# Designing a minibinder for holo-[acyl-carrier-protein] synthase

The target is holo-[acyl-carrier-protein] synthase from Alphaproteobacteria.

Target sequence: MVERETMIFGIGSDLFDIRRMSRILDLYGNKFTQRVFTQDEQLRSERRNNKAASYAKRFSAKEACAKALGTGFSHGITWRDFEVVSLPIGKPLMKVKGKALRLLKRLVPRKYETVVHLSMTDDYPWVQAFVIIEALSVDSS

Starting binder, the first baseline: MFESLEDFMEYAANYLYEKGKAKNPKKTYEEYKEEVKAKKGFYEELFELNEEGELEKDLAKILGGEYEQ

Structure prediction before any mutation:
Amino acid sequence: MVERETMIFGIGSDLFDIRRMSRILDLYGNKFTQRVFTQDEQLRSERRNNKAASYAKRFSAKEACAKALGTGFSHGITWRDFEVVSLPIGKPLMKVKGKALRLLKRLVPRKYETVVHLSMTDDYPWVQAFVIIEALSVDSS
Amino acid sequence: MFESLEDFMEYAANYLYEKGKAKNPKKTYEEYKEEVKAKKGFYEELFELNEEGELEKDLAKILGGEYEQ
């Protein structure tokens, strides 16, 4: 087992009011959700007792990740480049795809790979998401 | 109505500033601008969704109920 050097590439956080999501869903419905969320994220959120809270957590997680990346939603990066998925035990993970992934790979030195850490919590009406993008040295074996 | 996302974000910052004066008398317009800027993705989606010039009304509905509590 090779011990790996690590550094923090970026940190992002977001605080979001669930009631804003409720009103957005009332006004726009799937016009909004189809732009921002993947099909799997929509399926999971639509099954929840509190759909707005589920969507708000995922929305906030994507905001936090875009901040951690340092670009926001610029350079062709879209909301759907970030996907919140759940492990079987219920732990959320952030999956970075598409142009966001390609940019992240360009910004991190070649000798590193990245790990994206996500934590989400809520205390009505607030949701909060935290993202840390960690760079780990690649094993030279 | 709004020619750019930046014009809309300035409008949103002013909306929040004017609505927040009574509750947060020391909070400056520039502080609201920075908060709106930190949420650019949120405002961009609203800007993109509104095609009929109802954006000011929609923004008020989305943001307005929060301070009535």

All structures and binding outcomes here are computed, and none has been checked by experiment.

## 1. G41E

G41, in the binder's second helix, grazes target E63, F73 and W79. Would you call G41E beneficial, detrimental or neutral?

Detrimental, by prediction. The glutamate rests against target F73 and W79 but brings negative charge near target E63, and that repulsion probably outweighs the added packing.

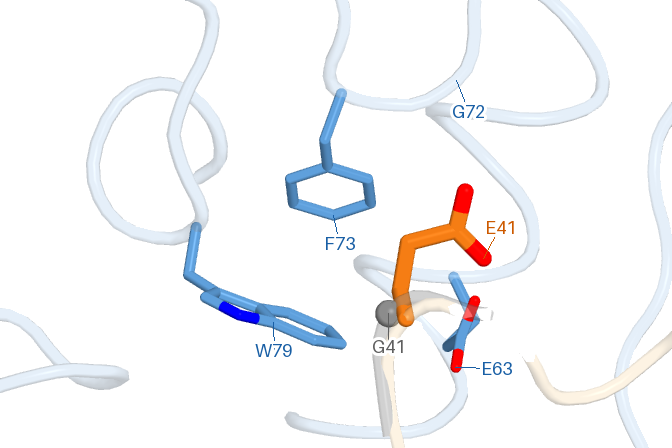
G41E near target E63, F73 and W79, with the old side chain gray, the new one orange and target residues blue. Only one of the repeated predictions is pictured each time, with dashes for its possible hydrogen bonds; some don't hold up in repeat predictions, and the text doesn't count them.

## 2. F42Y/E48K/L63V

Binder F42 nestles against target F16, I24 and F59, E48 brushes target R35, and L63 meets target R20. Could F42Y/E48K/L63V weaken the interaction?

Yes, predicted binding falls sharply, and no reliable docking emerges. A hydroxyl may suit that nonpolar patch poorly, and lysine may repel target R35, but neither mutation is isolated.

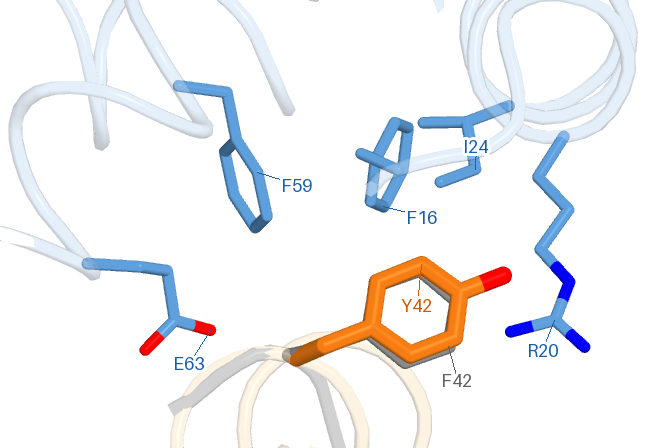
F42Y overlaid on the baseline pose, near target F16, I24 and F59.

## 3. D58E

D58, in the binder's third helix, lies against target L27 and Y28 and hydrogen-bonds to the latter. What does D58E do to binding?

It greatly weakens predicted binding, leaving the binder's placement uncertain. The charge is unchanged, so the extra length may matter, though no contacts explain so large a drop.

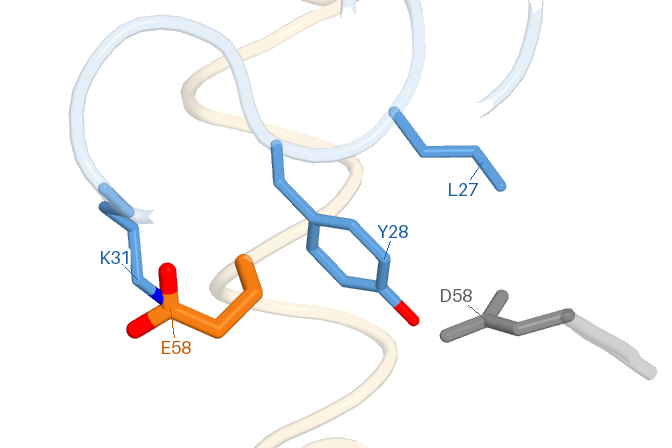
D58E overlaid on the baseline pose, near target L27, Y28 and K31.

## 4. F42Y/E44R/D58Y/K61I

Binder F42 sits on target F16, I24 and F59, and E44 skims target F73. D58 contacts target L27 and Y28, while K61 leans on that same leucine. Is binding lost with F42Y/E44R/D58Y/K61I?

Yes, predicted binding declines steeply, with no dependable pose. F42Y recurs and position 58 grows again, making both suspects, though the blame cannot be divided.

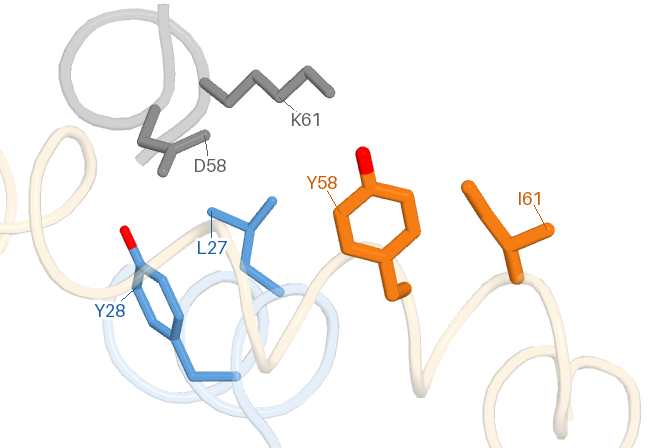
K61I and D58Y overlaid on the baseline pose, near target L27 and Y28.

## 5. E45L

Binder E45 forms a salt bridge with target R35, touches target V36 and W79, and hydrogen-bonds to the tryptophan. True or false: E45L would outperform the baseline.

True, in the model, and it becomes the baseline. Leucine settles among target F32, V36, F59 and W79, while binder E48 takes over the salt bridge. This largely hydrophobic pocket seems to prefer a matching side chain, with charge kept at its rim.

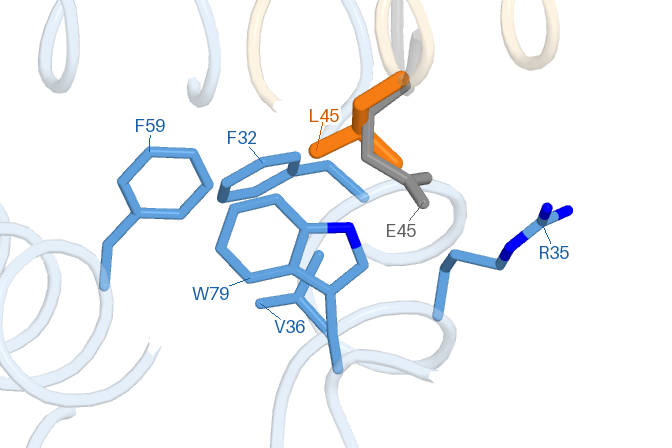
E45L among target F32, R35, V36, F59 and W79.

## 6. G65A

G65, in the binder's third helix, hardly reaches target R23. Is binding preserved, improved or reduced following G65A?

Predicted binding improves, and A65 is carried forward. Its methyl group meets target R19 and R23. The latter also gains a salt bridge with binder E68 and trades a backbone hydrogen bond with binder I62 for packing. Alanine plausibly fills a small gap and steadies the helix.

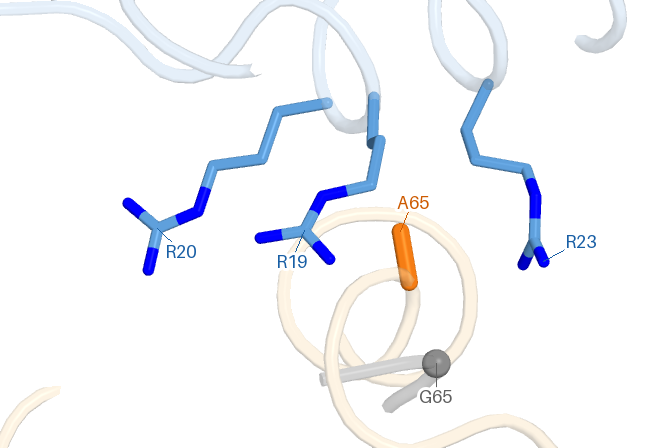
G65A beside target R19, R20 and R23.

## 7. D58N

Binder D58 contacts target L27 and hydrogen-bonds to target Y28. Is D58N beneficial, detrimental or neutral?

Neutral, by prediction, so the baseline stands. Asparagine keeps the contact with target L27, and binder N50 picks up the bond to target Y28. Size may matter more than charge at position 58.

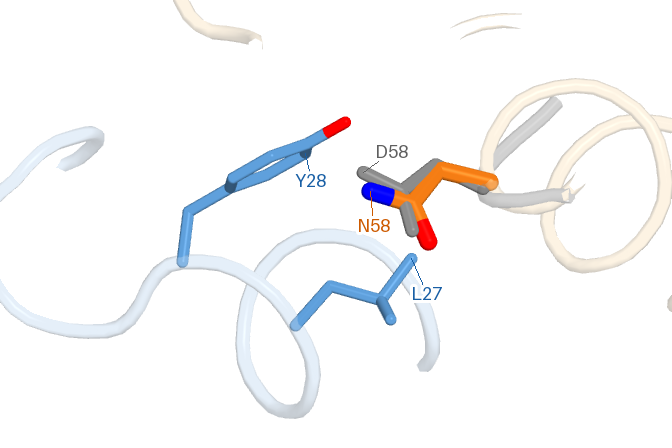
D58N beside target L27 and Y28.

## 8. K39D/E48L/D58E/E68Q

Binder K39 pairs with target D14 and hydrogen-bonds to the backbone of target L15. E48, D58 and E68 engage target R35, Y28 and R23, respectively. Could K39D/E48L/D58E/E68Q weaken the interaction?

Yes, the predicted loss is large. D39 finds target R20 but faces the like charges of target D14 and E63, and the salt bridges at binder positions 48 and 68 vanish. E58 still bonds to target Y28, although that mutation was costly alone. Several penalties probably add up.

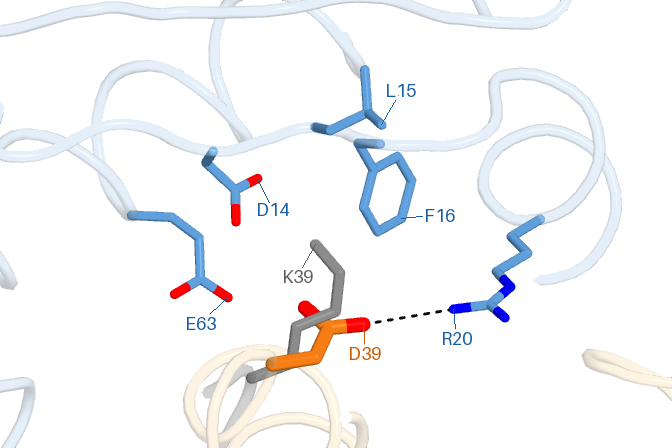
K39D near target D14, L15, R20 and E63.

## 9. E44K/L45E/L55G/A65G

Binder E44 skims target F73, L45 fills the hydrophobic pocket, L55 has no lasting target contact, and A65 meets target R19 and R23. What does E44K/L45E/L55G/A65G do to binding?

It weakens predicted binding drastically, and no convincing complex forms. Undoing both earlier gains likely contributes, and glycine at 55 may loosen the third helix.

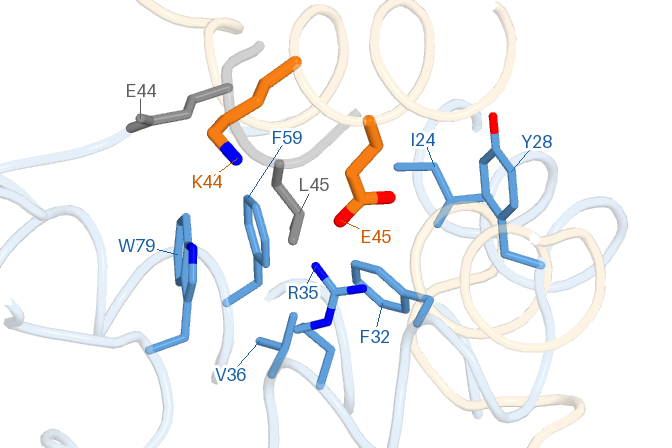
L45E and E44K overlaid on the baseline pose, with target F32, R35, V36, F59 and W79.

## 10. K39R/N50D/D58N

Binder K39 engages target D14 and L15, loop residue N50 grazes target Y28, and D58 hydrogen-bonds to that tyrosine. Is binding lost with K39R/N50D/D58N?

No, the model shows a gain, and all three mutations join the baseline. R39 keeps lysine's contacts, adds a salt bridge to target E63 and lies against target F16. D50 has no stable contact, while N58 bonds to target Y28. Arginine's ability to span two acids is a plausible explanation, but K39R is not tested alone.

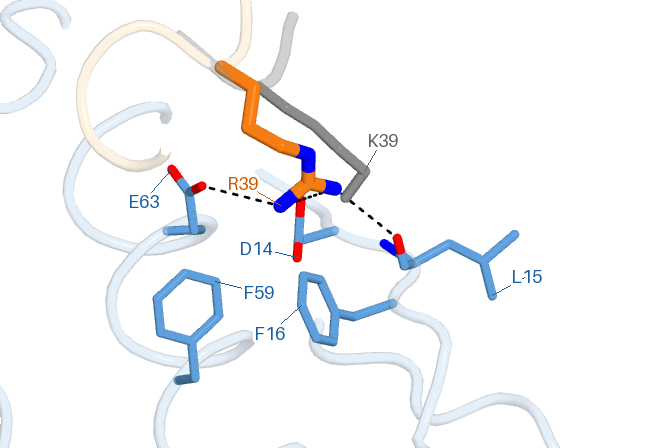
K39R near target D14, L15, F16 and E63.

## 11. E44K

Binder E44 only skims target F73. True or false: E44K would outperform the baseline.

False, the two are predicted to tie, and E44 stays. Lysine makes equally little contact, suggesting that the other mutations drove the drop in variant 9.

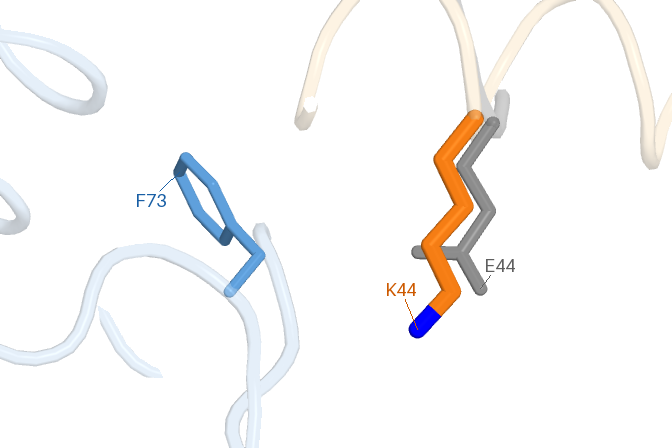
E44K near target F73.

## 12. L49N

Binder L49 rests on target Y28, K31 and F32. Is binding preserved, improved or reduced following L49N?

Greatly reduced, according to the model. Asparagine retains only target Y28, probably because a small polar amide cannot cover the aromatic ring and lysine stem that leucine also shields.

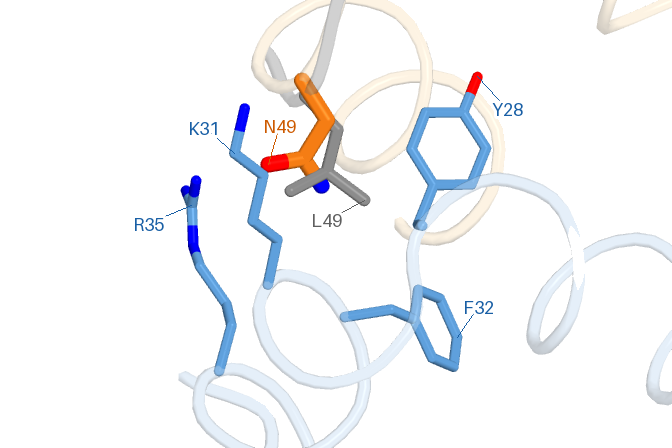
L49N near target Y28, K31 and F32.

## 13. L45K/N58Y/I62L

Binder L45 touches target F32, R35, V36 and W79, N58 meets target L27 and Y28, and I62 sits against target R20, I24 and L27. Which label fits L45K/N58Y/I62L: beneficial, detrimental or neutral?

Strongly detrimental in the prediction, with no trustworthy pose. Charge returning to the hydrophobic pocket and bulk at 58 are both plausible causes; the effect of I62L is unknown.

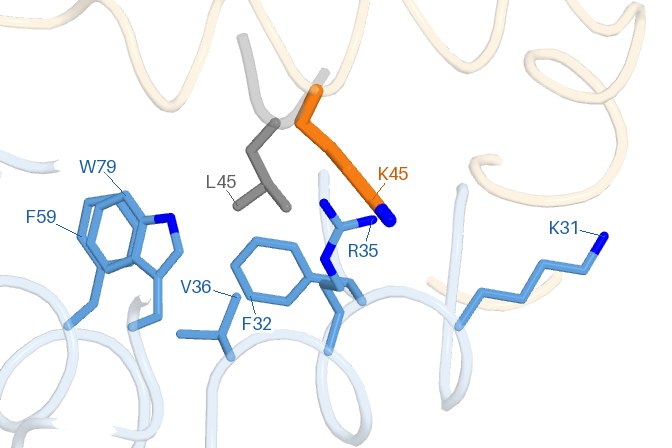
L45K overlaid on the baseline pose, near target F32, R35, V36 and W79.

## 14. G41D/L46Q/E51M

Binder G41 grazes target F73 and W79, L46 brushes target Y28, and E51 forms a salt bridge with target K31. Could G41D/L46Q/E51M weaken the interaction?

Yes, predicted binding drops heavily, and the docking becomes unreliable. An acid at 41 echoes variant 1, though making position 46 polar or removing the salt bridge could also contribute.

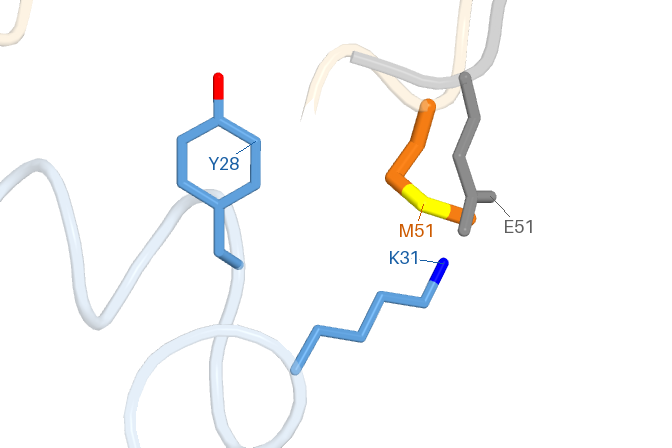
E51M overlaid on the baseline pose, near target Y28 and K31.

## 15. E3K

E3, near the binder's N-terminus, makes no persistent target contact. What does E3K do to binding?

Nothing notable; predicted binding holds steady, and E3 stays. Lysine also remains clear of the target, presumably too distant for its charge to matter.

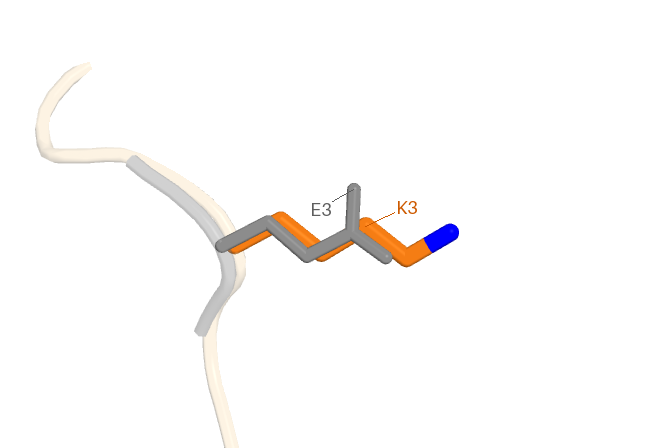
E3K, with no target residue close enough to show.

## 16. A38Q/G41M/L55K/K61I

Binder A38 lightly touches target K67, G41 grazes target F73 and W79, L55 brushes target Y28, and K61 leans on target L27. Is binding lost with A38Q/G41M/L55K/K61I?

No, predicted binding improves, and all four mutations are kept. M41 covers target F73, T78 and W79, while I61 rests on target R23 and L27 and makes a backbone hydrogen bond to the arginine. Q38 and K55 make little or no contact. Added nonpolar packing may outweigh the polar links lost at binder E51 and N58, though no single mutation can claim the credit.

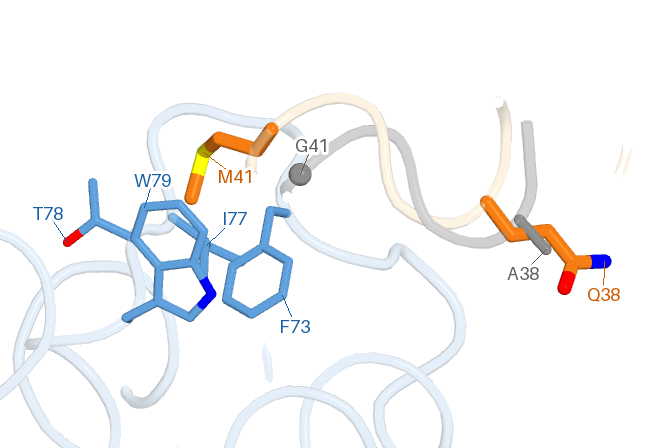
G41M and A38Q, with target F73, I77, T78 and W79.

## What this target wants

Variant 16 is the best overall, with a confidently modelled interface and far better predicted binding than the start.

Final sequence: MFESLEDFMEYAANYLYEKGKAKNPKKTYEEYKEEVKQRKMFYELLFELDEEGEKEKNLAIILGAEYEQ

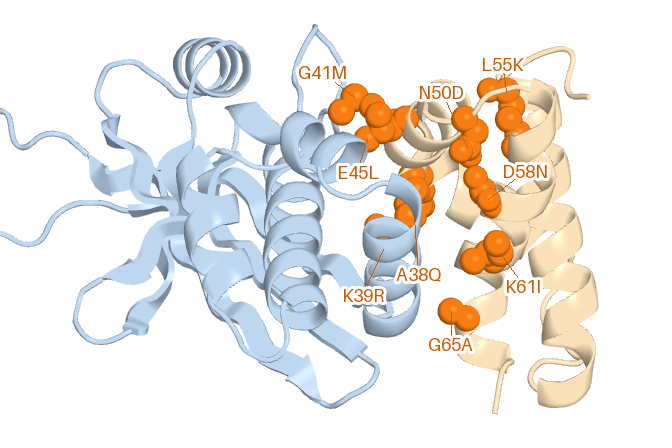
The final complex, with the target pale blue, the binder pale orange and side chains that differ from the start as orange spheres.

The predictions favor a hydrophobic face on the binder's second helix: M41, F42, L45 and L49 cover target F16, I24, Y28, F32, F59, F73 and W79. On the third helix, they favor nonpolar I61 and I62 against target L27, a small alanine at 65, and a short polar residue at 58.

Around this core, they favor complementary charges: binder R39 with target D14 and E63, and binder E48, E66 and E68 with target R35, R20 and R23, respectively.

Single mutations argue against glutamate at binder positions 41, 45 or 58 and asparagine at 49. Combined mutations suggest, less firmly, avoiding aspartate at 39 or 41, lysine at 45, and tyrosine at 42 or 58. Positions 3 and 44 appear to tolerate either charge.